The target was a SpoVT-AbrB domain-containing protein from Paenibacillus. Its site consisted mainly of strands and a connecting loop, with charged residues beside a small hydrophobic patch.

Target sequence: MLKELKIAIDKQQQVSVRTKDGEITVGLPKHSTDPERVKIYTPNEVVSVPLNEINHVMRIIGLPVK

The starting binder was an antibody Fv: VH: EVQLVESGGGLVQPGGSLRLSCAASGFTFSDYSMNWVRQAPGKGLEWVSYISRDSSRIYYADSVKGRFTISRDNAKNSLYLQMNSLRAEDTAVYYCARGAYYDDSGNLLYGLQYWGQGTLVTVSS VL: DIVMTQSPLSLPVTPGEPASISCRSSQSLFLINPYTMLDWYLQKPGQSPQLLIYLVSNRASGVPDRFSGSGSGTDFTLKISRVEAEDVGVYYCMQSRSRRTFGQGTRLEIK

All structures and binding outcomes described here came from prediction, and none was measured. Binder residues are marked HC (heavy chain) or LC (light chain), and numbering runs sequentially along each chain.

In the starting model, the heavy chain gathered around the target loop at Lys20 and Asp21 and the following strand at Gly22 and Glu23. The light chain covered target Ile24, Val26 and Ile60, and also reached Arg18 and Glu23. Each mutant was made from, and compared with, the baseline, meaning the best design up to that point.

Replacing LC Leu31 with Tyr was predicted to weaken binding greatly. In CDR-L1, the leucine had rested on target Ile24 and Val26, whereas the mutant could not be placed reliably. This aliphatic patch may have lacked room for a larger aromatic ring.

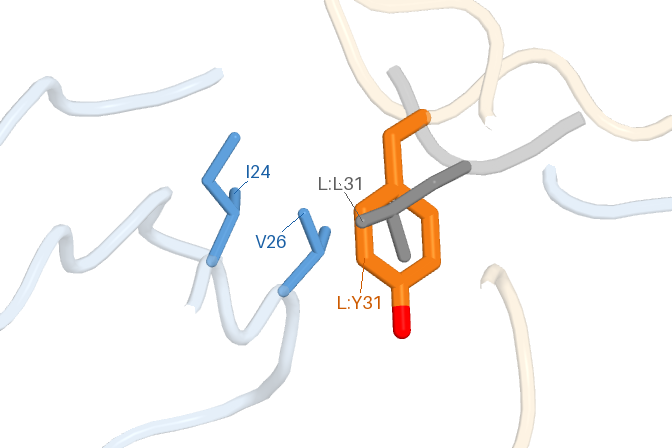
LC Leu31 to Tyr, with the old side chain in gray, the new one in orange, and target Ile24 and Val26 in blue. Only one of the repeated predictions is pictured each time, with dashes for its possible hydrogen bonds; the discussion ignores those that don't recur across predictions.

HC Tyr110 to Glu was predicted to weaken binding. The CDR-H3 tyrosine had hydrogen-bonded to target Glu23, but glutamate found no lasting partner. Exchanging a hydrogen-bond donor for a negative charge probably suited that acidic neighbor poorly.

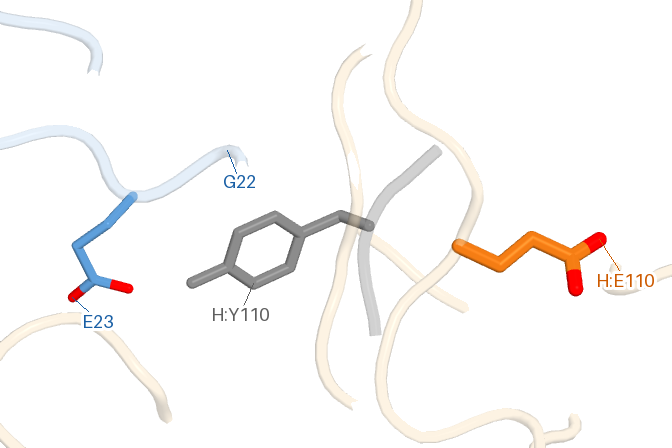
HC Tyr110 to Glu, beside target Gly22 and Glu23.

A mutant combining HC Asp54 to Ser, Tyr102 to Ile and Leu108 to Thr had weaker predicted binding. HC Ile102 reached target Arg18 and made a backbone hydrogen bond with Lys20, but HC Thr108 lost target Gly22 and HC Ser54 only grazed target Glu53. Although hydrogen bonds appeared elsewhere, HC Arg53 lost its backbone bond to target Asp21. The losses apparently outweighed the gains, and no single replacement could be blamed.

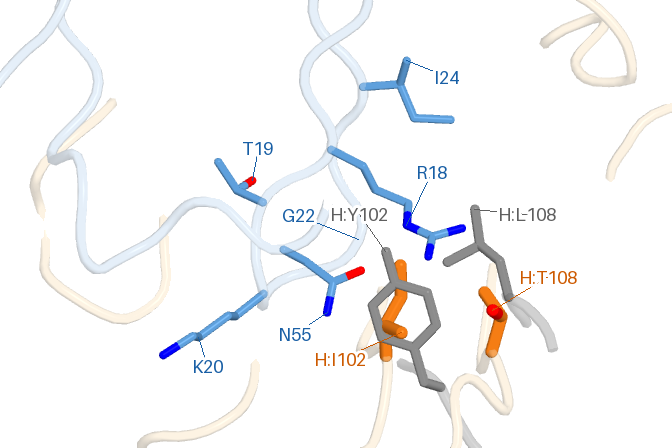
HC Tyr102 to Ile and Leu108 to Thr, near target Arg18, Lys20, Gly22 and Ile24.

Changing LC Tyr35 to Asp was predicted to weaken binding. The tyrosine had hydrogen-bonded to target Arg18 while lying against Ile24, and no dependable arrangement emerged without it. Aspartate might attract arginine, but it probably lacked the reach and nonpolar surface to fill both roles.

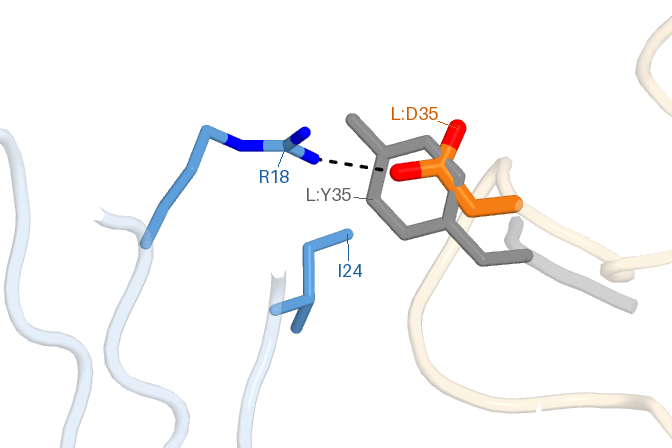
LC Tyr35 to Asp, with target Arg18 and Ile24.

With HC Arg53 to Lys, predicted binding weakened sharply. This CDR-H2 arginine had lain along target Lys20 and Asp21, with a backbone hydrogen bond to Asp21 and a salt bridge to Glu53. The mutant's position on the target was uncertain. Since the charge was conserved, the shape and hydrogen bonding of the guanidinium group probably mattered.

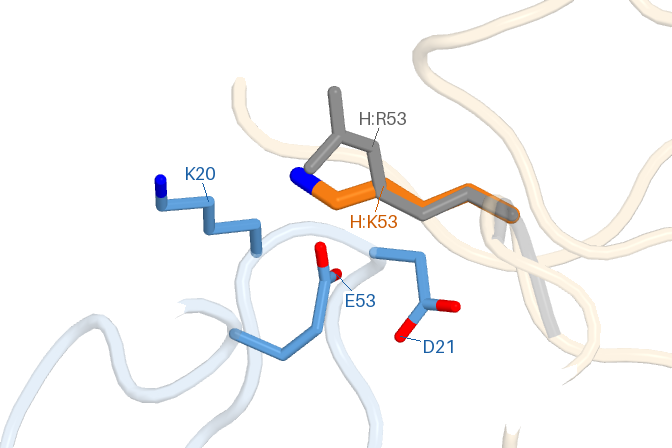
HC Arg53 to Lys, laid onto the baseline pose near target Lys20, Asp21 and Glu53.

Together, HC Ser33 to His, Ser56 to Ala and Arg57 to Lys were predicted to weaken binding greatly. The serines had touched target Asp21 and Pro50, respectively, and the arginine had bonded to target Thr25 and leaned on Val47. No reliable complex resulted, so crowding by histidine could not be distinguished from the loss of polar groups.

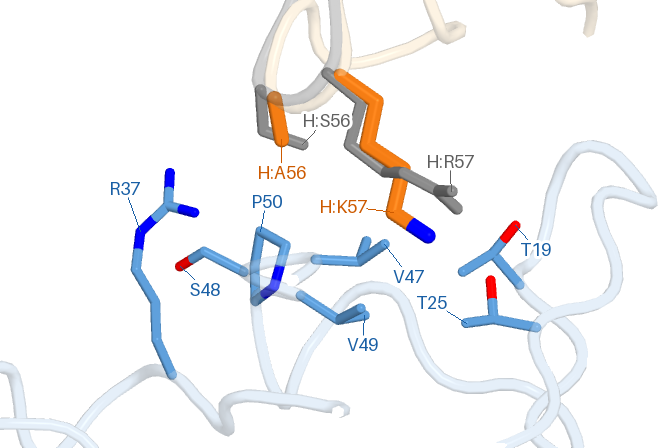
HC Arg57 to Lys and Ser56 to Ala, superimposed on the baseline pose near target Thr25, Val47 and Pro50.

HC Tyr101 to His was predicted to strengthen binding, and this mutant became the baseline. The tyrosine had made no persistent contact, and histidine only brushed target Asp21. However, HC Ala100 now met target Gly22, and HC Tyr102 bonded to the backbone of target Thr19. The smaller ring may have helped indirectly by letting CDR-H3 settle against the target.

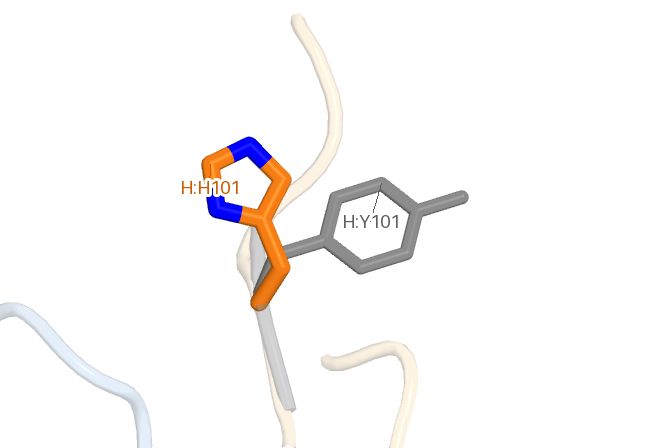
HC Tyr101 to His, with no target residue close enough to be drawn.

Replacing HC Leu108 with Ser was predicted to weaken binding. Leucine had covered target Gly22 and Ile24, while serine held no stable contact. The newly gained contacts of HC Ala100 and Tyr102 also disappeared, suggesting that leucine helped seat this version of the loop.

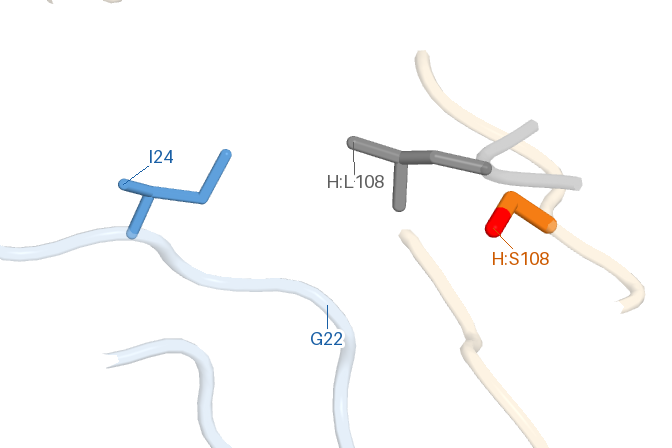
HC Leu108 to Ser, with target Gly22 and Ile24.

For LC Arg100 to Val, the prediction was much weaker binding. The CDR-L3 arginine had formed a salt bridge with target Glu23, and the mutant had no well-defined binding mode. A short nonpolar side chain presumably left that acid without its counter-charge.

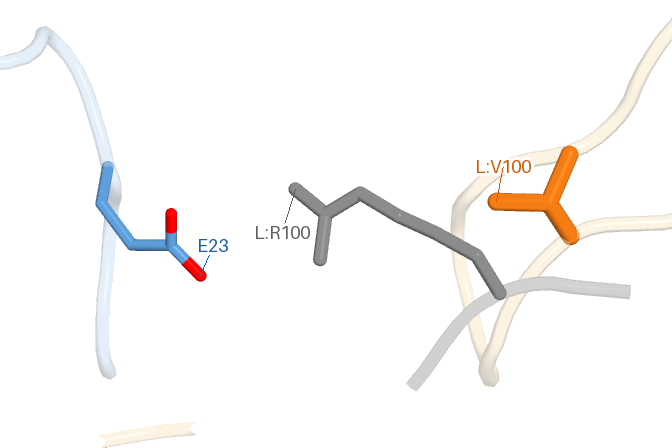
LC Arg100 to Val, with target Glu23.

HC Leu108 to Phe was predicted to weaken binding. Phenylalanine still touched target Gly22 but no longer Ile24, and HC Ala100 and Tyr102 lost the same contacts as with serine. Hydrophobicity alone thus seemed insufficient, perhaps because a flat ring fitted less well than a branched chain.

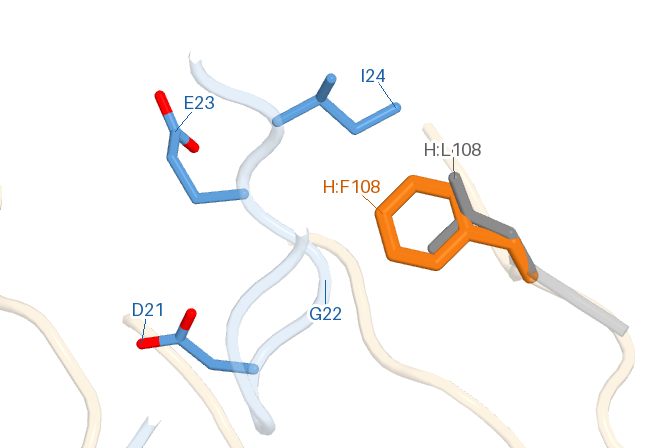
HC Leu108 to Phe, alongside target Asp21, Gly22, Glu23 and Ile24.

Changing HC Ser52 to Arg was predicted to weaken binding severely. The CDR-H2 serine had scarcely reached target Asp21. Arginine formed a salt bridge with it, but the backbone hydrogen bond from HC Arg53 to the same aspartate was lost. The added bulk may have disturbed a fit worth more than the new ion pair.

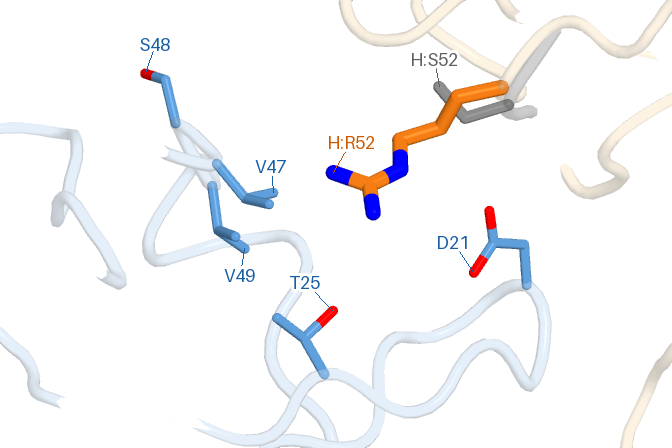
HC Ser52 to Arg, near target Asp21, Thr25 and Val47.

Replacing HC Tyr50 with Phe was predicted to strengthen binding, and the replacement was carried forward. Both rings lay against target Glu23, but with the hydroxyl gone, HC Ser33 hydrogen-bonded to that glutamate. HC Arg57 traded its bond to target Thr25 for a salt bridge with Asp21, while HC Tyr59 and Tyr102 lost hydrogen bonds. Removing the hydroxyl may have allowed better polar pairing around the target's acids.

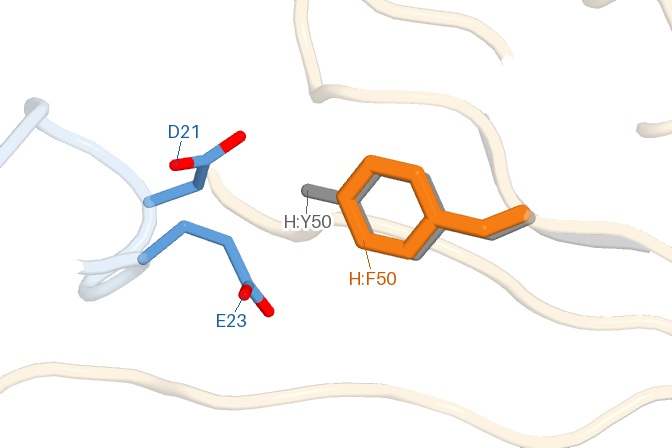
HC Tyr50 to Phe, beside target Asp21 and Glu23.

The combination of HC His101 to Arg, HC Tyr110 to Phe and LC Arg100 to Val was predicted to weaken binding greatly. It removed the hydroxyl and the charge that had engaged target Glu23, placed a long side chain where histidine had skimmed Asp21, and gave no trustworthy complex. The LC replacement had been very damaging alone and might have sufficed, leaving the effects of the others unresolved.

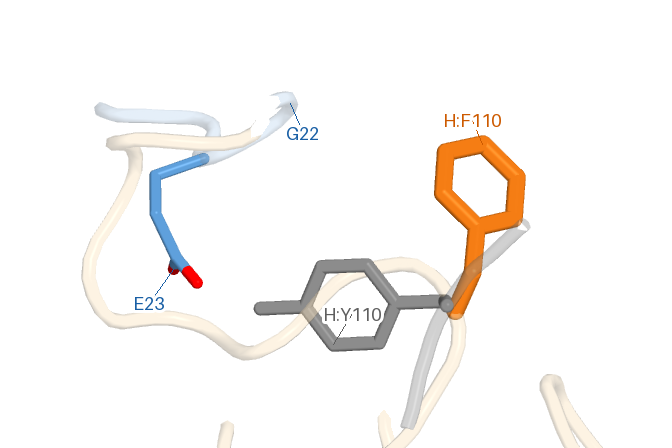
HC Tyr110 to Phe, overlaid on the baseline pose near target Gly22 and Glu23.

Together, HC Tyr59 to Leu, Tyr102 to Ile and Leu108 to Ser were predicted to strengthen binding, and all entered the baseline. HC Ile102 kept the contacts with target Lys20 and Gly22 and added Arg18 and Asn55. HC Ser108 hydrogen-bonded to target Arg18 and the Gly22 backbone, while the backbones of HC His101 and Gly106 bonded to target Asp21 and Arg18, respectively. HC Leu59 largely withdrew from target Glu45, and HC Arg57 moved its salt bridge there from Asp21. Because serine alone had been unfavorable at HC position 108, its value probably depended on its neighbors, although no individual contribution was isolated.

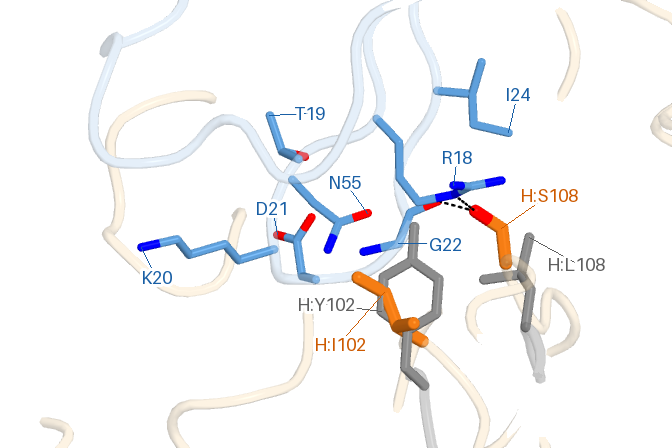
HC Tyr102 to Ile and Leu108 to Ser, with target Arg18, Lys20, Gly22, Ile24 and Asn55.

Predicted binding weakened with HC Ser108 to Gly. Glycine retained only a glancing contact with target Arg18, and HC Tyr110 lost a hydrogen bond to the backbone of target Ile24. In this loop, the serine hydroxyl appeared to contribute something that small size alone could not.

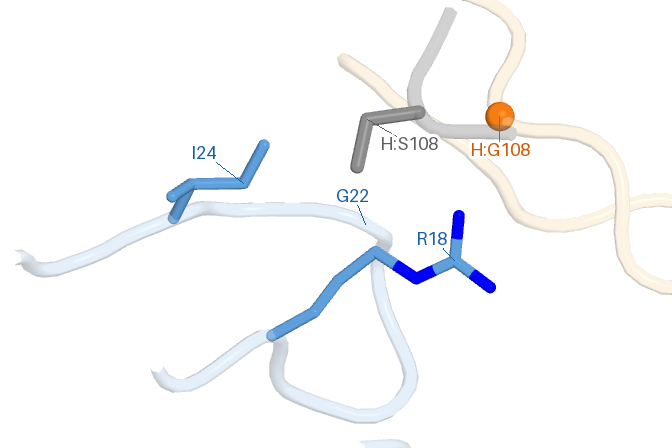
HC Ser108 to Gly, near target Arg18, Gly22 and Ile24.

HC Asp54 to Tyr was predicted to weaken binding greatly. Aspartate had sat against target Glu53 despite their like charges, whereas tyrosine hardly met it. HC Ser33 and Arg53 also lost hydrogen bonds to target Glu23 and Asp21, respectively. Any relief from repulsion was probably outweighed by the ring unsettling nearby contacts.

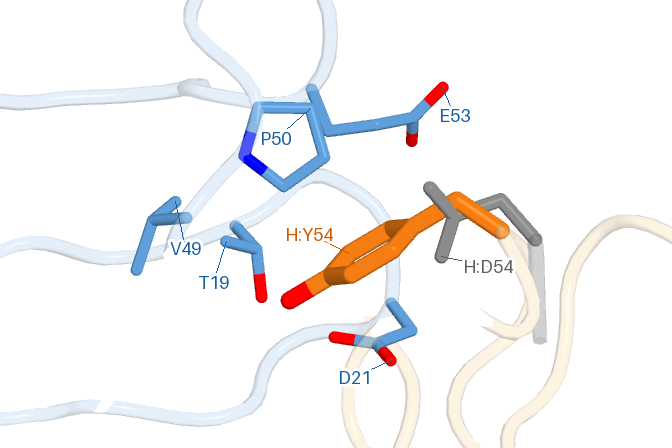
HC Asp54 to Tyr, with target Asp21, Pro50 and Glu53.

Replacing LC Tyr35 with Arg was predicted to weaken binding. Contact with target Ile24 survived, but the hydrogen bond to Arg18 gave way to a close approach of positive charges, and HC Tyr110 lost contacts. Taken with the aspartate mutant, this suggested that a neutral ring bearing a hydroxyl suited the position better than either charge.

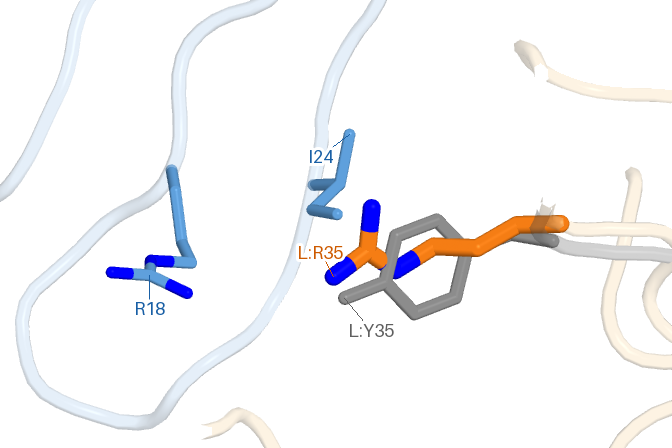
LC Tyr35 to Arg, beside target Arg18 and Ile24.

The best design overall carried HC Tyr50 to Phe, Tyr59 to Leu, Tyr101 to His, Tyr102 to Ile and Leu108 to Ser, with the light chain unchanged. Its interface was modelled with confidence, and it was predicted to bind far more strongly than the starting Fv.

Final sequence: VH: EVQLVESGGGLVQPGGSLRLSCAASGFTFSDYSMNWVRQAPGKGLEWVSFISRDSSRILYADSVKGRFTISRDNAKNSLYLQMNSLRAEDTAVYYCARGAHIDDSGNSLYGLQYWGQGTLVTVSS VL: DIVMTQSPLSLPVTPGEPASISCRSSQSLFLINPYTMLDWYLQKPGQSPQLLIYLVSNRASGVPDRFSGSGSGTDFTLKISRVEAEDVGVYYCMQSRSRRTFGQGTRLEIK

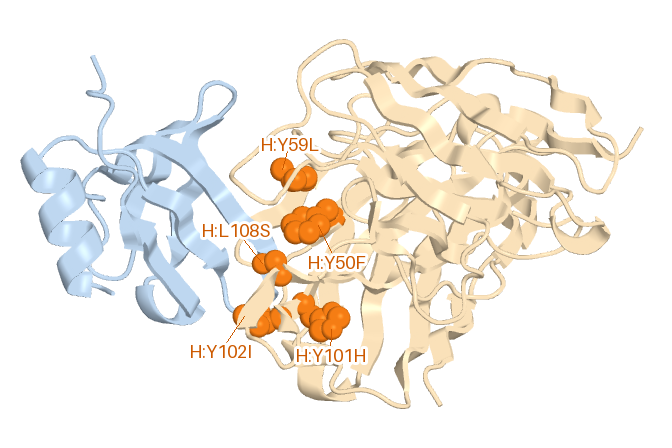
The whole final complex, with the target in pale blue, the binder in pale orange, and side chains that differ from the start as orange spheres.

Against this target, the predictions favored surrounding Glu23 with a positive charge from LC Arg100, a small donor from HC Ser33, and aromatic rings from HC Phe50 and Tyr110. At target Asp21 and Glu53, they favored arginine specifically at HC position 53, flanked by compact side chains. The target's hydrophobic patch was best served by aliphatic LC Leu31, beside the untested LC Ile32, with LC Tyr35 spanning target Ile24 and Arg18. In CDR-H3, the preferred arrangement had HC His101, with Ile102 and Ser108 as introduced alongside HC Leu59, so that backbone and hydroxyl groups engaged the target between Arg18 and Gly22. The predictions argued against added bulk at LC position 31 or HC positions 52, 54 and 108, against either charge at LC position 35, and against facing target Glu23 with an acid or removing its arginine partner.